Q: The target is PhnG, a phosphonate C-P lyase system protein from Ferrovibrio: MTAQATQTDPEIGARQRRLRLLARADRATLEAALAALPAPPEWRRLKQPETGLTMVRARAGGVGQRFNLGEMTVSRCVVALEGAGQSMGVGYVQGRDCRRAELVAVFDALSQDAAGAERIERLLIAPVERKLADERRTRAAKVAATRVDFFTLVRGGD

The starting design is a minibinder of 63 residues: GESDVERRMRELFEEATRRLKNPVLKAILIGFATLLMSDGDNEDAFRRFRDFARRLLEEDRRR

This is the structural model for those sequences.
């Protein structure tokens, strides 16, 4: 029964990398990738998209669904693809955007076989990883430029 | 290098993943672990992960 086959530890690591990067994709990026697929996927929700709180240090008083100092708001969804294999996917994202959680789950499910993993890597995962790396580089350059500007200001004060 | 807390979390994650029989609960564990490990790999994060994994294993047993 292929649908019940247990993922090995190396496959779980690759899945975790994809989930980490997918959770950093904004909604527009996920929607565009969905629209770019050669055939629209169909899926059913095994766990409805919903927003909740995760325990961090102490529980929030009174209104357990609200983010507070000791809690973080997360949205989650679990889906199964329709059709052959019926792969399962999970989405966990910070914040209240349940649609993002659902789309992350869909792309996780689409990545469960080798062909799907390669397609989603090219279409979505690698672009997101590249964008995040570019953002880190830009941030580092601004920090470096700030230090140069400081030294220039101190030394060049006429 | 992998810190002691990171090693303990990885080992607990691997054990819990092997023990969970319900595929939905297993997916939930993988998703939560991934979210939690993106920031904070200290003793507090380990305790939260351990408690979460224990709850999933208890729920798995009930089903």
């Amino acid at each position: 029964m292929t649908a019940q086959a247990t993922q090995t530890d190396p496959e779980i690591g690759a899945r975790q990398r994809r989930l980490r990067l997918l959770a950093r994709a904004d909604r527009a990026t996920l929607e565009a990738a969905l629209a770019a697929l050669p055939a629209p996927p169909e899926w059913r929700r095994l766990k409805q998209p919903e927003t909740g709180l995760t325990m961090v240090r102490a529980r929030a008083g009174g209104v357990g669904q609200r983010f507070n100092l000791g809690e973080m708001t997360v949205s989650r969804c679990v889906v199964a693809l329709e059709g052959a294999g019926q792969s399962m996917g999970v989405g966990y994202v910070q914040g209240r955007d349940c649609r993002r959680a659902e789309l992350v789950a869909v792309f996780d499910a689409l990545s469960q076989d080798a062909a799907g993993a390669e397609r989603i890597e090219r279409l979505l995962i690698a672009p997101v990883e590249r964008k995040l790396a570019d953002e880190r580089r830009t941030r580092a350059a601004k920090v470096a430029a700030t230090r140069v500007d400081f030294f220039t200001l101190v030394r060049g004060g006429d | 290098g992998e810190s002691d807390v990171e090693r303990r979390m990885r080992e607990l994650f691997e054990e819990a993943t092997r023990r969970l029989k319900n595929p939905v609960l297993k997916a939930i564990l993988i998703g939560f672990a991934t979210l939690l490990m993106s920031d904070g790999d200290n003793e507090d994060a380990f305790r939260r992960f351990r408690d979460f994994a224990r709850r999933l294993l208890e729920e798995d047993r009930r089903r």

Where do the two meet?

A: The binder's second helix lies across target strands bearing Lys47, Met88, Val90 and Tyr92, and against a target helix bearing Ile12, Arg15, Gln16, Leu19 and Arg20. Its first helix also meets that target helix, while its third reaches the target loop at Val56 and Arg57. All structures and outcomes here are computed, so the verdicts describe predicted interface quality, with no experiment behind them.

Q: What happens with arginine in place of Thr17, in the binder's first helix?

A: The predicted effect is strongly positive. Threonine only grazes the target's Ile12, whereas arginine rests against it and forms a salt bridge with the target's Asp9. Its length and charge probably both help, though the binder also shifts position. This candidate becomes the running best.

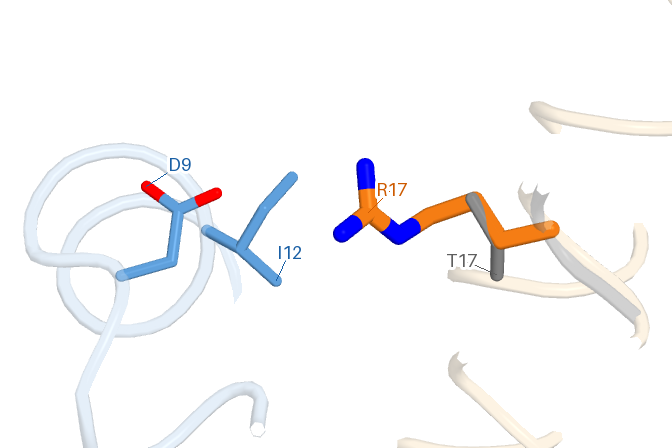
Arginine (orange) in place of Thr17 (gray), with target Asp9 and Ile12 (blue) and the old binder laid onto the new pose. Only one of the repeated predictions is pictured each time, with dashes for its possible hydrogen bonds; the text counts only contacts that most of the models share.

Q: And tryptophan in place of Pro23, together with glutamate in place of Asn42?

A: That pair has a strongly negative predicted effect and is dropped. In the running best, Pro23 of the second helix touches the target's Met88, and Asn42, in a binder loop, has no lasting contact. The candidate cannot be placed reliably on the target, so its contacts are unknown. Tryptophan may be too bulky here, but the two mutations cannot be judged separately.

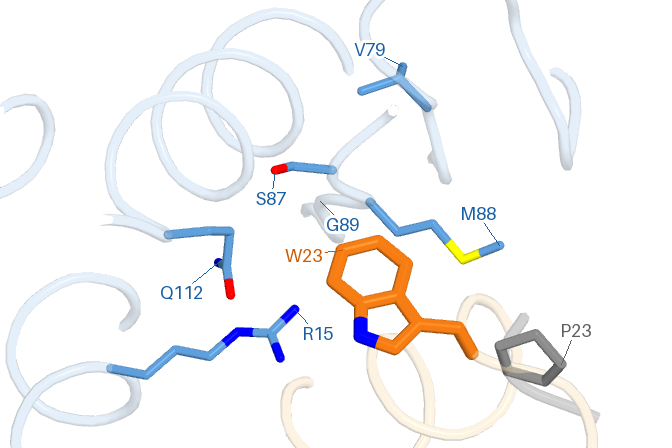
Tryptophan in place of Pro23, overlaid on the earlier pose near target Arg15, Ser87 and Met88.

Q: What about leucine in place of Ile30, in the second helix?

A: The predicted effect is neutral, so isoleucine stays. Both side chains lie against the target's Arg15, and leucine also reaches its Gln16 and Leu19. They are alike in size and hydrophobicity, and touching more residues brings no evident advantage.

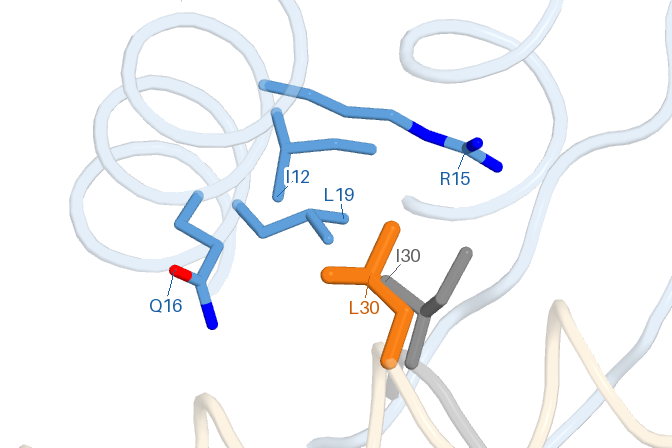
Leucine in place of Ile30, with target Ile12, Arg15, Gln16 and Leu19.

Q: One turn further along, how does arginine in place of Thr34 fare?

A: Its predicted effect is strongly negative, and threonine is kept. Thr34 hydrogen-bonds to the target's Gln16 and nestles against that residue, Leu19 and Arg20. With arginine, no trustworthy pose emerges. A long, positive side chain plausibly suits neither the space nor the charge of the target's Arg20.

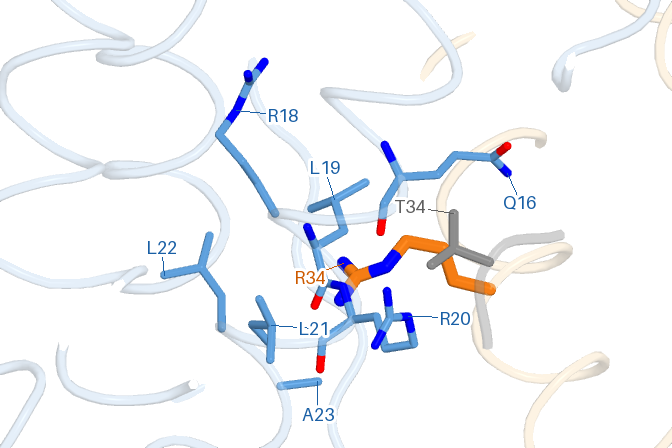
Arginine in place of Thr34, overlaid on the earlier pose near target Gln16, Leu19 and Arg20.

Q: Back in the first helix, what does glutamine in place of Arg10 do?

A: It is neutral in the predictions and is not carried forward. Arginine only brushes the target's Thr6 and Gln7, and glutamine has no consistent partner, so there seems to be little at stake.

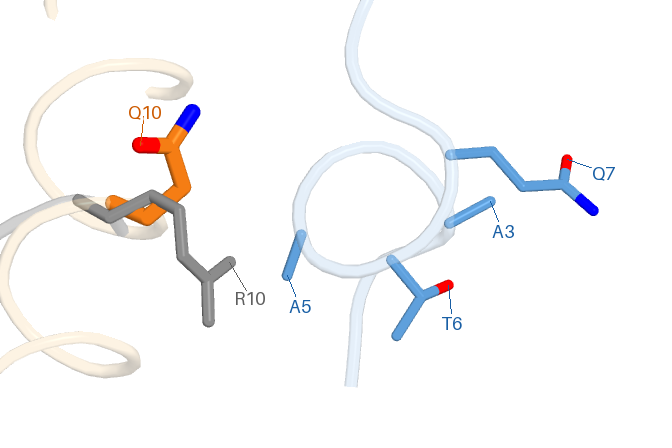
Glutamine in place of Arg10, with target Ala3, Ala5, Thr6 and Gln7.

Q: And phenylalanine in place of Val24, in the second helix?

A: Here the predicted effect is negative, so valine remains. Both residues contact the target's Leu46, Lys47 and Val78, but only valine reaches its Met88. Nearby, binder Pro23 also loses Met88, binder Ile28 loses Lys47, and binder Ala27 trades the target's Val90 for Met88, while binder Leu35 gains the target's Tyr92. The ring may unsettle how this helix sits on the strands.

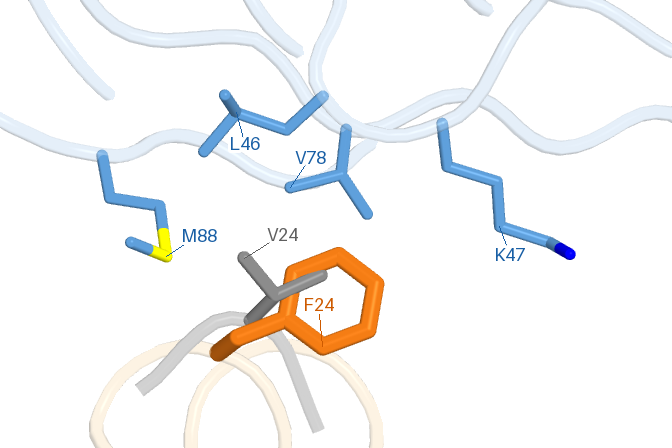
Phenylalanine in place of Val24, with target Leu46, Lys47, Val78 and Met88.

Q: What comes of serine in place of Arg48, in the third helix?

A: The predicted effect is positive, and Ser48 joins Arg17 in the running best. Arginine leans on the target's Met55, which serine hardly reaches. Elsewhere, binder Ala27, Ile30 and Leu35 gain contacts with target Met88, Ile12 and Met72, respectively. Removing a large, charged side chain may let the rest of the binder settle more closely.

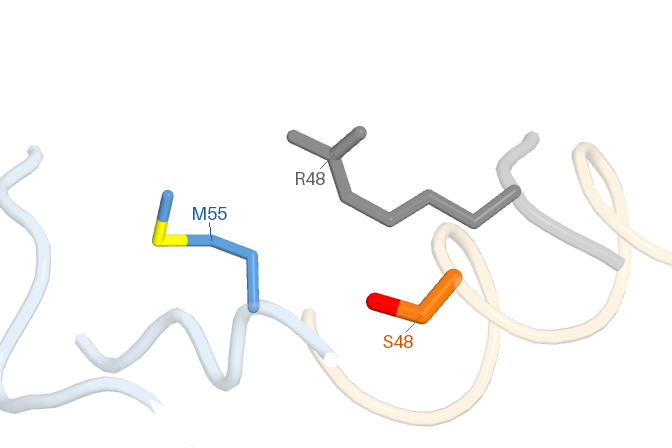
Serine in place of Arg48, with target Met55.

Q: How about methionine in place of Leu36, in the second helix?

A: The predicted effect is neutral, and leucine stays. Leu36 has no stable contact with the target, while the flexible methionine extends to Val56 in the target's loop. That extra touch appears to add little.

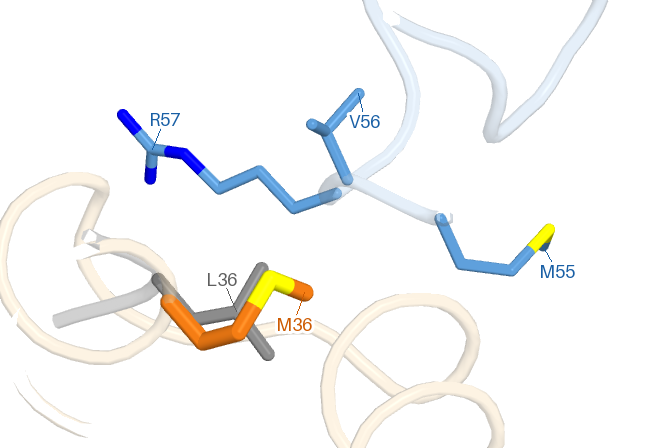
Methionine in place of Leu36, with target Met55, Val56 and Arg57.

Q: Suppose a candidate has histidine in place of Thr34 and tyrosine in place of Asp44?

A: Together they have a strongly negative predicted effect, and neither is kept. Histidine still meets the target's Leu19 and Arg20, but gives up Gln16 and hydrogen-bonds to the backbone of the target's Tyr92. In the third helix, tyrosine retains aspartate's contact with target Arg57 and adds Val56. The binder moves, and its Ile30 loses the target's Ile12. Disturbing the fit at position 34 is a plausible cause, though this pair alone cannot show it.

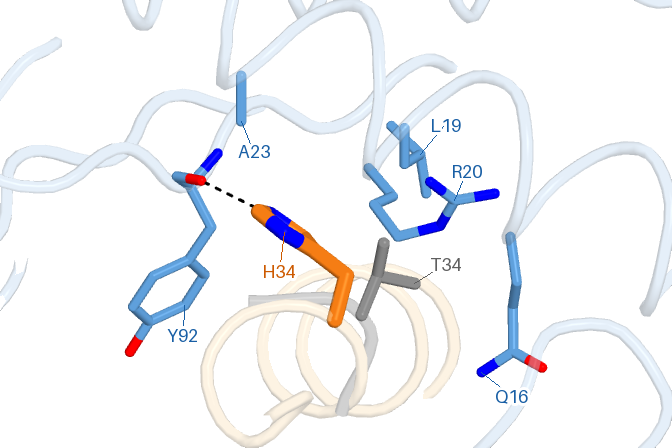
Histidine in place of Thr34, with target Gln16, Leu19, Arg20 and Tyr92.

Q: What does tyrosine in place of Val24 give?

A: A neutral predicted effect, which leaves valine in the running best. Like phenylalanine, tyrosine contacts the target's Leu46, Lys47 and Val78, and both it and binder Pro23 lose the target's Met88. So neither ring size nor that loss is enough to explain phenylalanine's result. The hydroxyl may matter, or the binder's Ser48, but the contacts do not settle it.

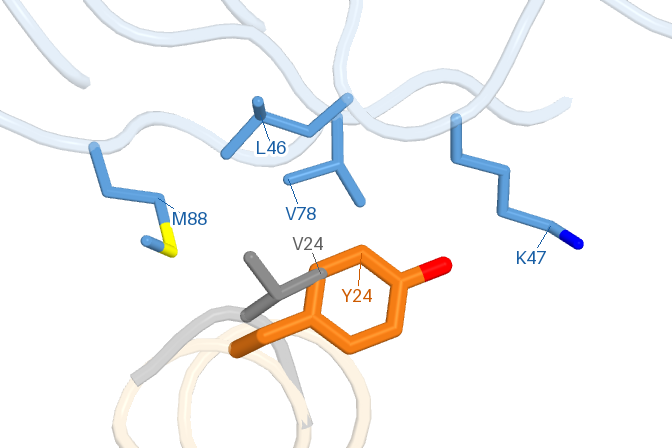
Tyrosine in place of Val24, with target Leu46, Lys47, Val78 and Met88.

Q: And valine in place of Arg17, along with isoleucine in place of Val24?

A: This candidate's predicted effect is negative, and it is set aside. Valine at 17 cannot form the salt bridge to target Asp9 and only skims Ile12. Isoleucine at 24 keeps target Leu46, Lys47 and Met88 but misses Val78, and binder Ala27, Ile28 and Ile30 also shed contacts. The missing salt bridge fits the earlier comparison with threonine, although either mutation could contribute.

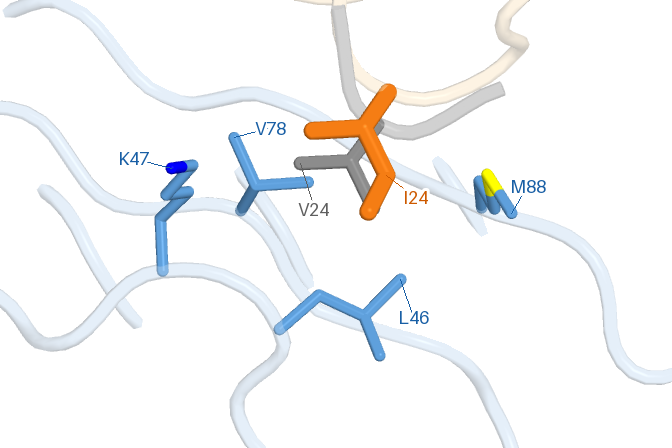
Isoleucine in place of Val24, with target Leu46, Lys47, Val78 and Met88.

Q: What about glutamate in place of Ile28 and phenylalanine in place of Asp39, both in the second helix?

A: The predicted effect is strongly positive, and both enter the running best. Isoleucine offers only nonpolar contact with the target's Lys47 and Val78. Glutamate still lies along Lys47, forms salt bridges with it and target Arg76, and hydrogen-bonds to target Tyr92. At 39, aspartate scarcely meets the target's Met72, whereas phenylalanine packs against it. Each side chain seems better matched to its surroundings, acid to bases and ring to methionine, but their shares of the gain are unknown.

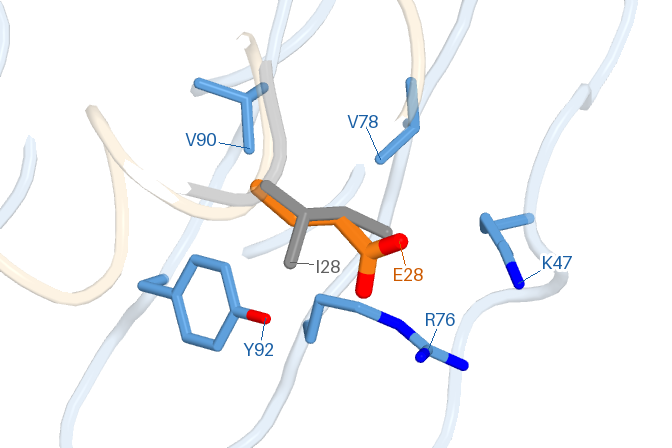
Glutamate in place of Ile28, with target Lys47, Arg76, Val78, Val90 and Tyr92.

Q: How does lysine in place of Ile30 compare?

A: It is strongly negative in the predictions, so isoleucine is retained. Lysine keeps the contact with target Arg15 and adds Leu19, but the binder is displaced. Despite some new contacts on the strands, its Phe13 and Arg17 both lose the target's Ile12, and Phe13 loses Gln16 too. Since leucine is tolerated here, a positive charge beside Arg15 is the likely problem.

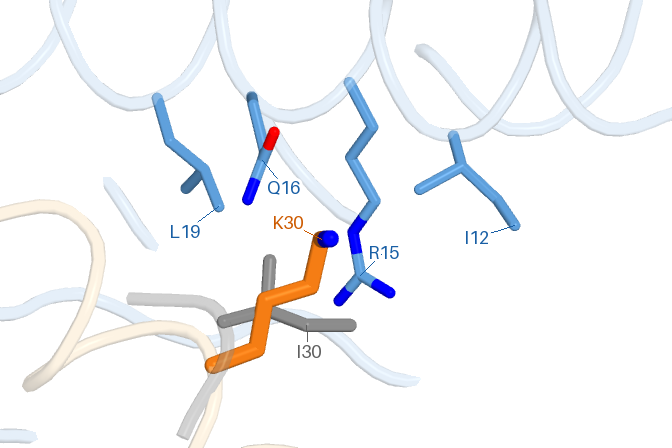
Lysine in place of Ile30, with target Ile12, Arg15, Gln16 and Leu19.

Q: And leucine in place of Val24, combined with isoleucine in place of Thr34?

A: For this pair the predicted effect is strongly negative, and the running best stands. Leucine exchanges target Lys47 and Met88 for Leu46 and Val78. Isoleucine branches like threonine and still touches target Gln16 and Leu19, but it has no hydroxyl for the hydrogen bond and loses Arg20. The pose changes, and binder Ile30 leaves target Arg15. The lost hydrogen bond is a reasonable suspect, though leucine may share the blame.

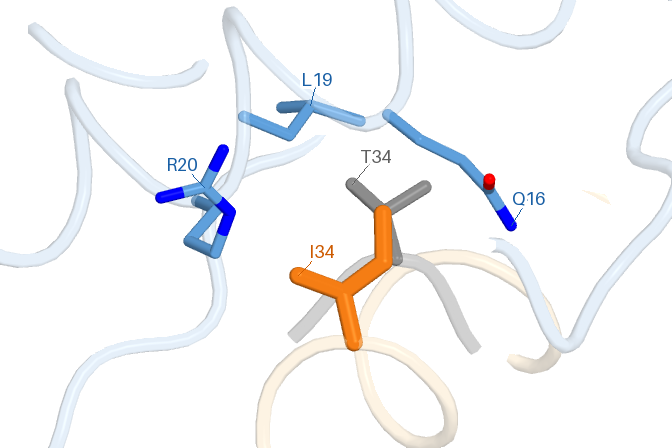
Isoleucine in place of Thr34, with target Gln16, Leu19 and Arg20.

Q: What does tyrosine in place of Asp44 do by itself?

A: Alone, its predicted effect is neutral, and aspartate stays. Asp44 now touches the target's Val56; tyrosine keeps that and adds target Arg57, which binder Asn42 also picks up. This suggests that histidine at 34 drives the loss in the earlier pairing, although the binder around it has since changed.

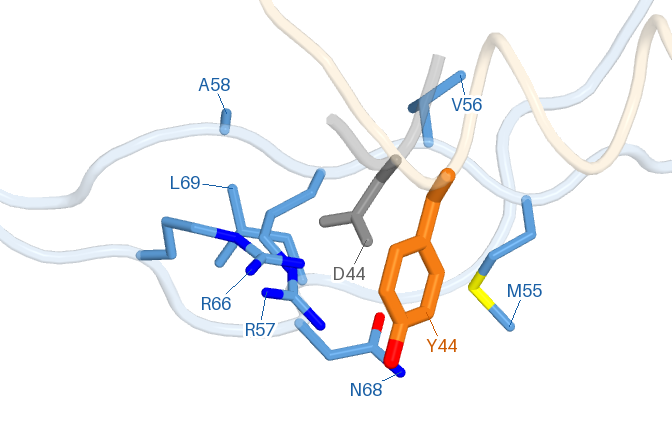
Tyrosine in place of Asp44, with target residues including Met55, Val56 and Arg57.

Q: And tyrosine in place of Val24, now that Glu28 and Phe39 are present?

A: Again the predicted effect is neutral, and valine is kept. Valine here touches target Lys47 and Met88, while tyrosine touches Leu46, Lys47 and Val78. Binder Glu28 loses its packing against Lys47 and its salt bridge to target Arg76. Either these are dispensable or the ring makes up for them.

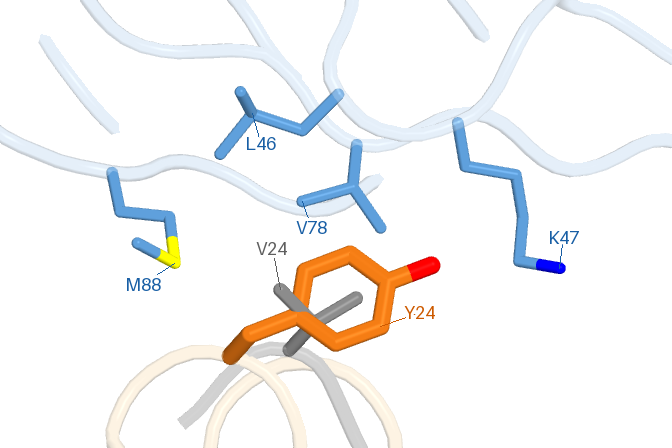
Tyrosine in place of Val24, beside target Leu46, Lys47, Val78 and Met88.

Q: Which candidate is best overall?

A: The one with arginine in place of Thr17, glutamate in place of Ile28, phenylalanine in place of Asp39 and serine in place of Arg48: GESDVERRMRELFEEARRRLKNPVLKAELIGFATLLMSFGDNEDAFRSFRDFARRLLEEDRRR

It ranks far above the start, and its interface is predicted with confidence. In this model, its Ser48 hydrogen-bonds to the backbone of the target's Met55.

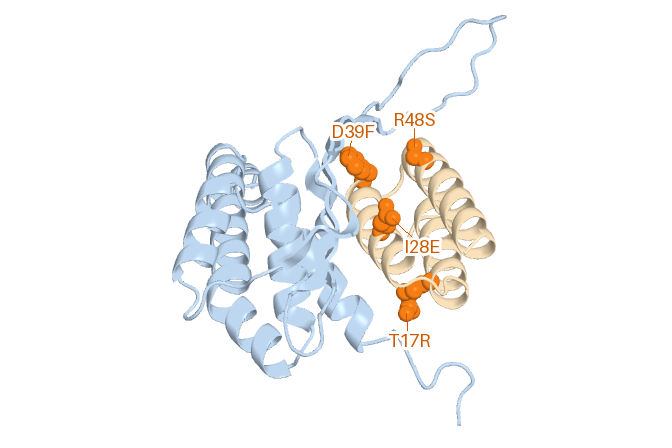
The whole complex, with the target pale blue, the binder pale orange and the side chains that differ from the start as orange spheres.

Q: So what does this target want from a binder?

A: The predictions favor an interface carried by the second helix. Its Pro23, Val24, Ala27, Phe32 and Leu35 give the target's strands a nonpolar face. Against the target's helix, they favor an aliphatic residue at binder position 30 and threonine at 34, small and able to hydrogen-bond to target Gln16.

They also favor glutamate at 28, facing target Lys47 and Arg76, together with phenylalanine at 39 against target Met72. On the flanks, binder Phe13 and Arg17 cover target Ile12, the arginine pairing with target Asp9, and a small serine suits binder position 48 better than arginine.

They argue against lysine at 30, phenylalanine at 24, and tryptophan at 23 paired with glutamate at 42. Every candidate that replaces Thr34 fares far worse. Simply adding contacts, as at binder positions 36 and 44, brings no predicted gain in binding.